User: What is the target, and where is the site?

Advisor: It is an OmpR/PhoB-type domain-containing protein from an unclassified Mesorhizobium, possibly just one domain of it. The site combines helical surface with neighbouring strands and loops.

User: Here is the target sequence: MIACPLCKAAVGVPALADLLVSRGIRGLEASILGAVWKGKGMPVSTERLFDAMYADDPDGGPSPTRMYLTFNKALARLNSLLDGSGVSVIAVGFRQGYRLALSMGE

The starting binder is a nanobody, numbered sequentially along its chain, as is the target: DVQLVESGGGSVQAGGSLRLSCAASGKHTNFLVMGWFRQAPGKEREGVAAGSSDGSSTYYADSVKGRFTVSLDNAENTVYLQMNSLKPEDTALYYCAANYVDYIPDRGSEFYLYWGQGTQVTVSS

The two are predicted to dock like this:
Amino acid sequence: MIACPLCKAAVGVPALADLLVSRGIRGLEASILGAVWKGKGMPVSTERLFDAMYADDPDGGPSPTRMYLTFNKALARLNSLLDGSGVSVIAVGFRQGYRLALSMGE
Amino acid sequence: DVQLVESGGGSVQAGGSLRLSCAASGKHTNFLVMGWFRQAPGKEREGVAAGSSDGSSTYYADSVKGRFTVSLDNAENTVYLQMNSLKPEDTALYYCAANYVDYIPDRGSEFYLYWGQGTQVTVSS
Repeated sequence: MIACPLCKAAVGVPALADLLVSRGIRGLEASILGAVWKGKGMPVSTERLFDAMYADDPDGGPSPTRMYLTFNKALARLNSLLDGSGVSVIAVGFRQGYRLALSMGE
Repeated sequence: DVQLVESGGGSVQAGGSLRLSCAASGKHTNFLVMGWFRQAPGKEREGVAAGSSDGSSTYYADSVKGRFTVSLDNAENTVYLQMNSLKPEDTALYYCAANYVDYIPDRGSEFYLYWGQGTQVTVSS
């Protein structure tokens, strides 16, 4: 057993706010990270992530195709910003949602 | 960073077979969709085949259905394209592509974030 969910405080996971500031995570990337953080290691659906990304948009966001394109780029950038933090956002599987993952240091 | 490396291209006579491979390496290789595109001289790049990481969804261009088979090996972050009954019109530079989203576009090359350098497939009469 290698992975440690967020609910195991002994792993030393940083506070979300500290991670956002220290890694310069803003905009859609911050919305994605915040949404998976609220999932506490459980999968968060793509639809819920889109809801979080466009929560302040009175029209509900762009077209579905545009949402997927934007999410693809935002997720890649988010994980790049998180490199070395011990935290990443991973897909659970095709259409199975996304969750936080903790990387075990060696 | 992510790197996609294709292999298996070459020259073959019409009716022959080739198997292309594309291995992803680097950080964050947990892709949900990988696929194949091709571009012949003087033509636009076109989608050939794509598959989801769990094998539940696939896409094939009409021109290759029944002849080509895409498959993914999640453990090795590798996608394959088995090409049978090859025709001269299959001659092209074949590209591997990957993305993180749970959607398989039928034609949208802009949907894929990462691309390989391509491997040449030449089918002679």

How do they meet?

Advisor: The binder's CDR1 reaches target N79, D83 and A91, its CDR2 lies against target F94, and its CDR3 covers the helical surface around target N72. All structures and binding effects here are computed and would need experiments to confirm them.

User: Each round swaps binder residues in the incumbent, the best design so far. Say what H28->N, L32->Q and F111->L do to the interaction.

Advisor: They are predicted to loosen it. Binder N28 lacks histidine's hydrogen bond to target D83. Q32 bonds to the backbone of target G93 but gives up leucine's contact with the F94 and Y98 rings, plausibly a poor trade. L111 keeps the main contacts of phenylalanine.

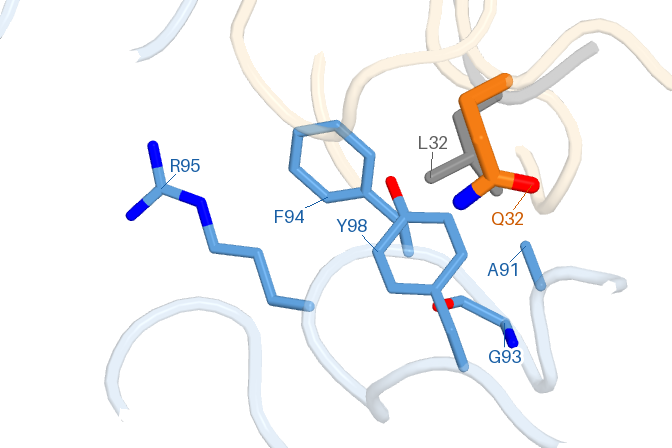
L32->Q beside target A91, G93, F94 and Y98, with the old side chain gray, the new one orange and target residues blue. These views use one predicted model apiece and draw its polar contacts as dashes; a bond that most other predictions lack is treated as absent in the text.

User: Does the K27->R, Y100->F, F111->S variant weaken or strengthen the association?

Advisor: It weakens it in the prediction. Binder R27 forms a salt bridge with target D83, but F100 loses contact with target N72, L75 and A76, and little S111 no longer covers target L69. The lost packing may outweigh the new charge pair.

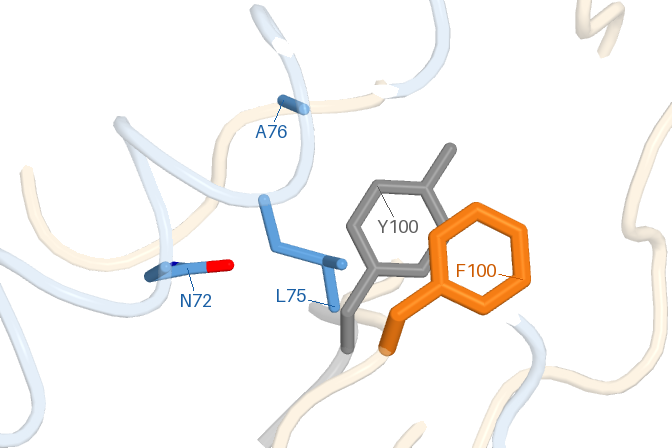
Y100->F with target N72, L75 and A76.

User: Rate N30->L, Y100->W and E110->W as a modification.

Advisor: Very harmful to predicted binding. The original residues meet target A91, the helix around L75, and L69, respectively. The variant cannot be placed reliably on the target, so crowding by the tryptophans is only a guess.

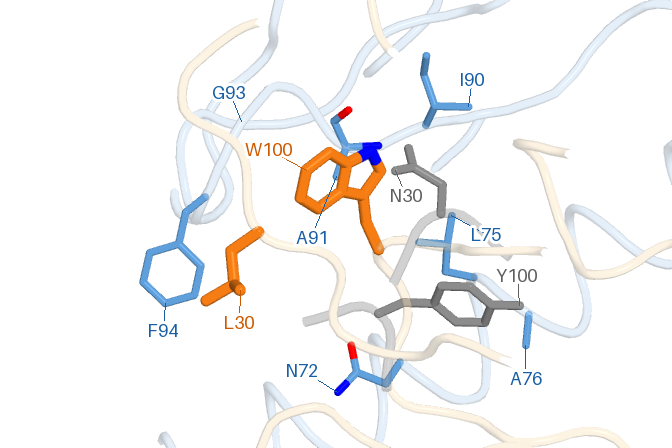
Y100->W and N30->L near target N72, L75, A76, I90 and A91.

User: Tell me whether H28->N, Y100->R and G108->A gain or lose affinity.

Advisor: Neither; predicted affinity is about unchanged, so the incumbent stays. Binder N28 lets go of target D83, and R100 retains only the backbone bond to target Y98. Position 108 has no lasting contact. New links, from binder K27 to target D83 and binder N99 to target N72, may compensate.

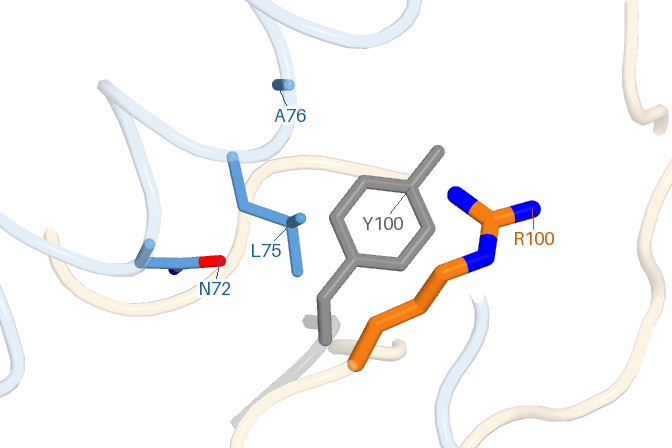
Y100->R with target N72, L75 and A76.

User: Following S53->N, Y100->G and D102->E, how does the binder compare with the incumbent?

Advisor: It is predicted to bind worse. The longer E102 keeps its bond to target T46 and adds contact with target Y68 and the R95 backbone, while position 53 still only grazes target F94. Glycine at 100 leaves no side chain against target L75 and A76 and adds flexibility, a possible cost.

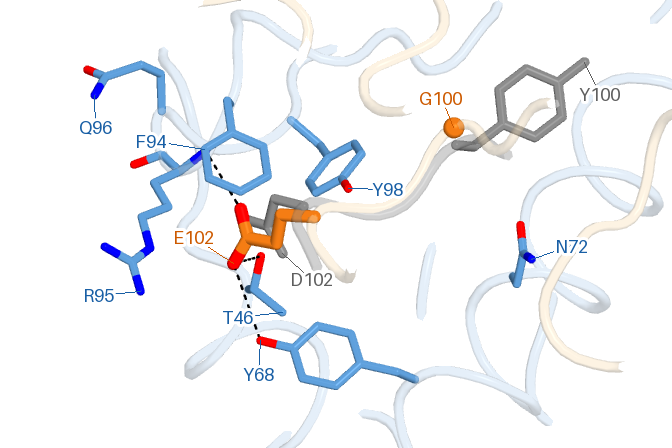
D102->E and Y100->G among target T46, Y68, N72, F94, R95 and Y98.

User: Say what D106->G does to the interaction.

Advisor: It loosens the modelled interaction. Neither residue at this CDR3 position makes lasting contact with the target, so the contacts do not explain it.

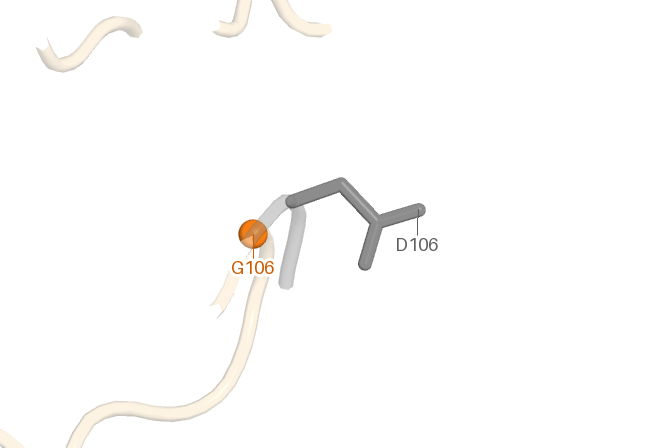
D106->G, with no target residue close enough to draw.

User: Do L32->F and Y114->L weaken or strengthen the association?

Advisor: They greatly weaken the predicted association, and no dependable binding arrangement emerges. Binder L32 nestles among target A91, G93, F94 and Y98, where a rigid ring may not fit. Binder Y114 only brushes target A76, but its replacement could contribute too.

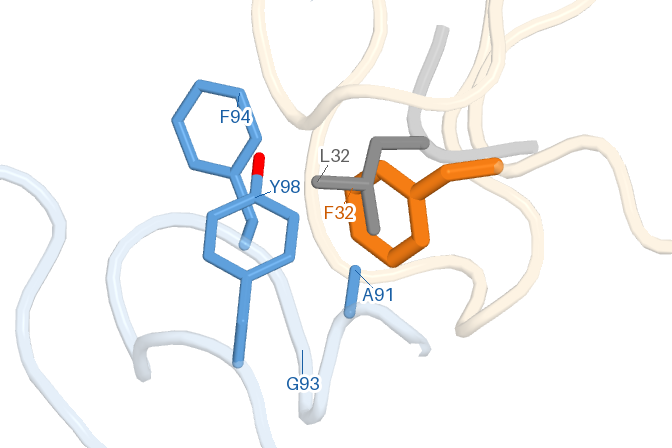
L32->F with target A91, G93, F94 and Y98.

User: Rate F111->I.

Advisor: Most likely neutral, by the prediction, and it is not kept. Isoleucine still covers target L69, adds T65 and preserves the backbone bond to N72. An aromatic ring seems unnecessary here.

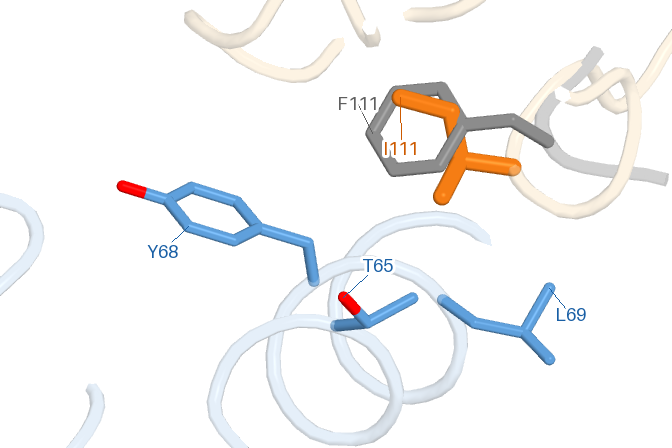
F111->I with target T65, Y68 and L69.

User: Tell me whether D54->P gains or loses affinity.

Advisor: It loses predicted affinity. This CDR2 residue moves from target F94 to G93, and the hydrogen bonds from binder H28 and N30 disappear. Proline's constrained backbone may change how the loops sit.

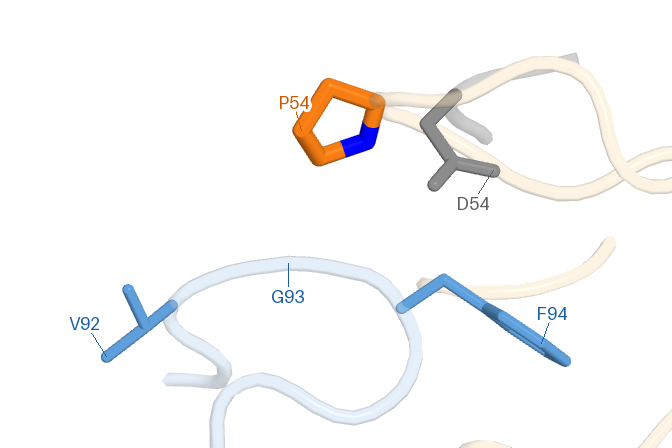
D54->P with target V92, G93 and F94.

User: Following N99->M and D106->G, how does the binder compare?

Advisor: It is predicted to bind better and becomes the incumbent, with both swaps. Methionine, like asparagine, only skims target N72, and position 106 remains out of contact. Since D106->G alone is unfavorable, the gain probably comes from M99 or the pairing, though the contacts do not show how.

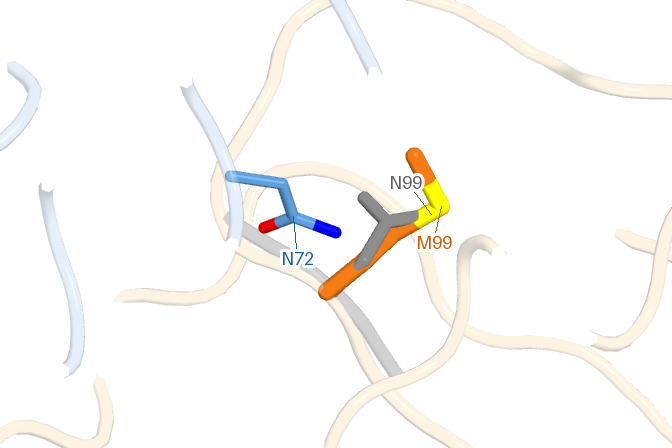
N99->M with target N72.

User: Say what M99->S does to the interaction.

Advisor: It tightens the computed interaction, and S99 is carried forward. A glancing contact becomes a hydrogen bond to target N72, although binder V101 leaves target F71. A small hydroxyl group appears well placed to pair with that amide.

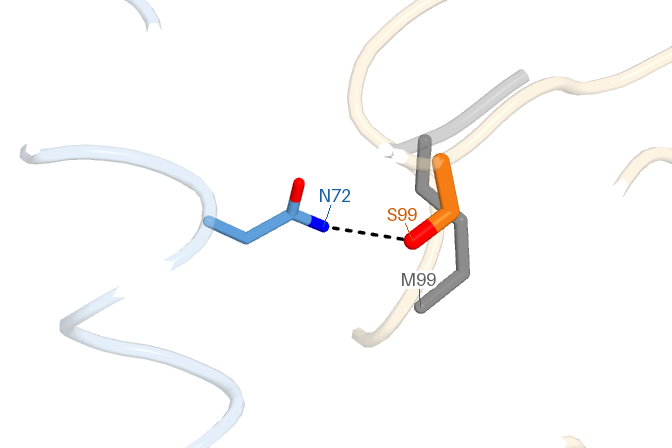
M99->S with target N72.

User: Do S57->T and G108->A weaken or strengthen the association?

Advisor: Neither, in the prediction, so the incumbent stands. Threonine rests against target F94 as serine does, its extra methyl apparently tolerated, and position 108 still has no stable contact.

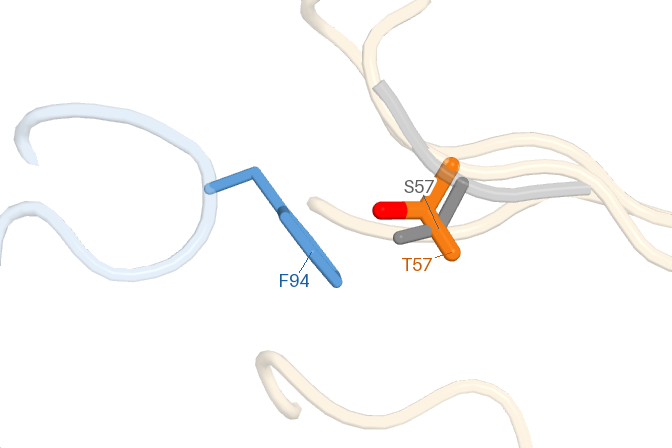
S57->T with target F94.

User: Rate N30->I, I104->V and R107->D.

Advisor: Most likely beneficial to predicted binding, and all are carried forward. Binder position 30 trades a hydrogen bond with the target A91 backbone for nonpolar contact with target I90. V104 stays against target F94, and position 107 reverses charge without steadily touching the target. The isoleucine pairing is a plausible cause, but no swap is isolated.

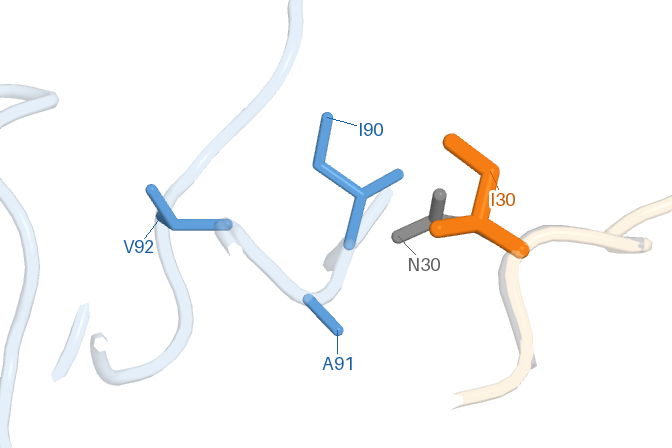
N30->I with target I90, A91 and V92.

User: Tell me whether I30->N, S57->R and S99->I gain or lose affinity.

Advisor: They lose a great deal of predicted affinity, and the binder shifts on the target. Binder N30 gives up target I90, and I99 touches target N72 without serine's hydrogen bond. R57 still meets target F94 but brings positive charge close to target R95, which probably repels it. Any of these may contribute.

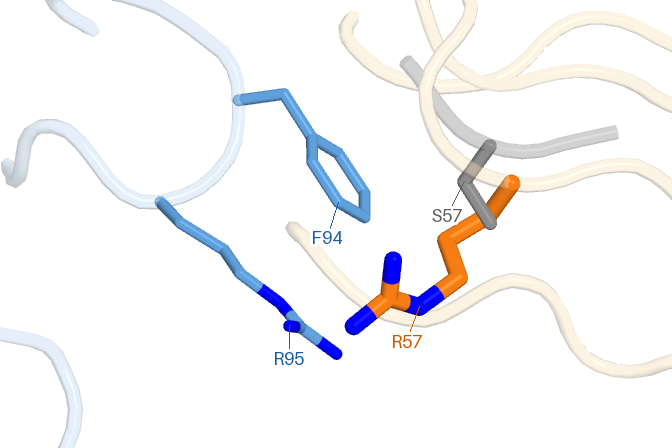
S57->R with target F94 and R95.

User: Following S52->Y and S53->V, how does the binder compare?

Advisor: It is predicted to bind far worse. Y52 still touches target F94, while V53 loses serine's faint contact with it. Binder L32 comes away from target F94 and Y98, and binder I30 from target I90, suggesting that added bulk in CDR2 displaces CDR1.

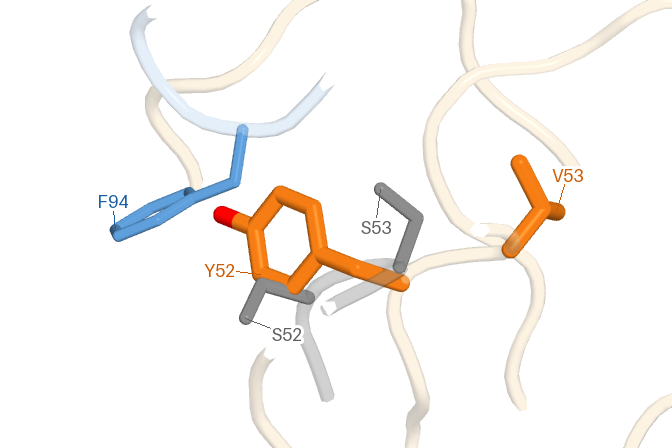
S52->Y and S53->V with target F94.

User: Say what S52->P does to the interaction.

Advisor: It is expected to loosen it. Proline keeps serine's contact with target F94, but binder D54 and S57 lose theirs. Position 52 may help shape CDR2 around that ring, which neither proline nor tyrosine seems to do as well.

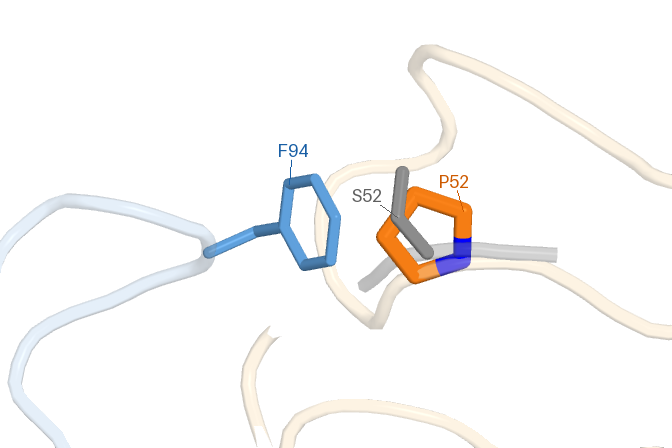
S52->P with target F94.

User: Does Y112->I weaken or strengthen the association?

Advisor: It sharply weakens the modelled association. Tyrosine only grazes target N72, and isoleucine has no lasting contact, yet binder H28, I30 and L32 lose their holds on target D83, I90 and F94, respectively. Y112 may therefore support the binder's loop arrangement.

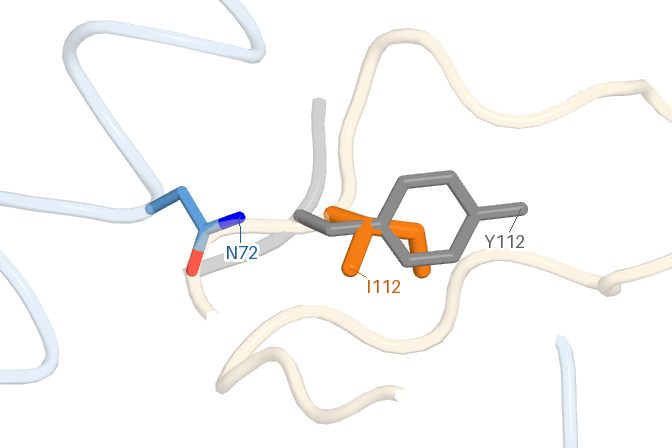
Y112->I with target N72.

User: Rate Y100->L.

Advisor: Most likely very harmful, by the prediction. Leucine preserves the backbone bonds to target N72 and Y98 and the contact with L75 and A76, but binder H28 detaches from target N79 and D83. That does not fully explain the drop, since the variant containing R100 also loses the H28 bond and holds level.

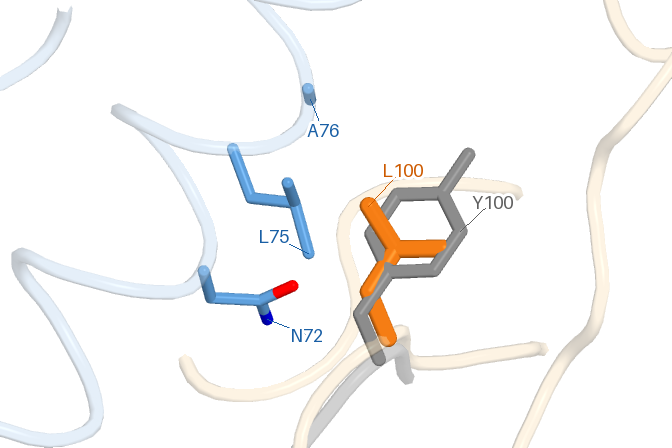
Y100->L with target N72, L75 and A76.

User: Which design is best overall?

Advisor: The incumbent carrying N30->I, N99->S, I104->V, D106->G and R107->D. It is predicted to bind far better than the start, with a confidently modelled interface.

Its sequence is: DVQLVESGGGSVQAGGSLRLSCAASGKHTIFLVMGWFRQAPGKEREGVAAGSSDGSSTYYADSVKGRFTVSLDNAENTVYLQMNSLKPEDTALYYCAASYVDYVPGDGSEFYLYWGQGTQVTVSS

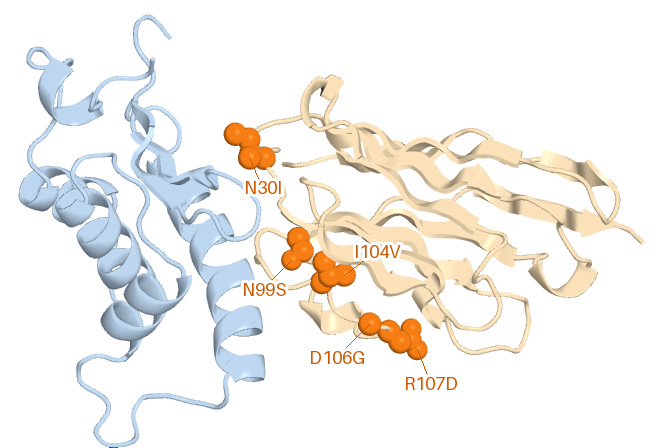
The final complex, with the target pale blue, the binder pale orange and side chains that differ from the start as orange spheres.

User: What does this target want from a binder?

Advisor: The predictions favor surrounding target F94 with modest side chains: binder L32, V33, S52, D54, serine or threonine at 57, and V104. Nearby, binder D102 bonds to target T46 and R95, nonpolar I30 meets target I90, and H28 bonds to target D83, though the value of each alone is untested.

On the helical side, they favor a small hydrogen-bonding residue at binder 99 facing target N72, with backbone bonds from binder 100 and 111. Tyrosine is the safest choice at 100, against target L75 and A76, while 111 accepts phenylalanine or isoleucine over target L69. Binder Y112 is worth keeping despite its slight contact.

They disfavor proline at binder 52 or 54, leucine at 100 and isoleucine at 112. Less certainly, because those swaps come in groups, they argue against bulky rings at 32 or 52, a polar residue at 32, and positive charge at 57 beside target R95.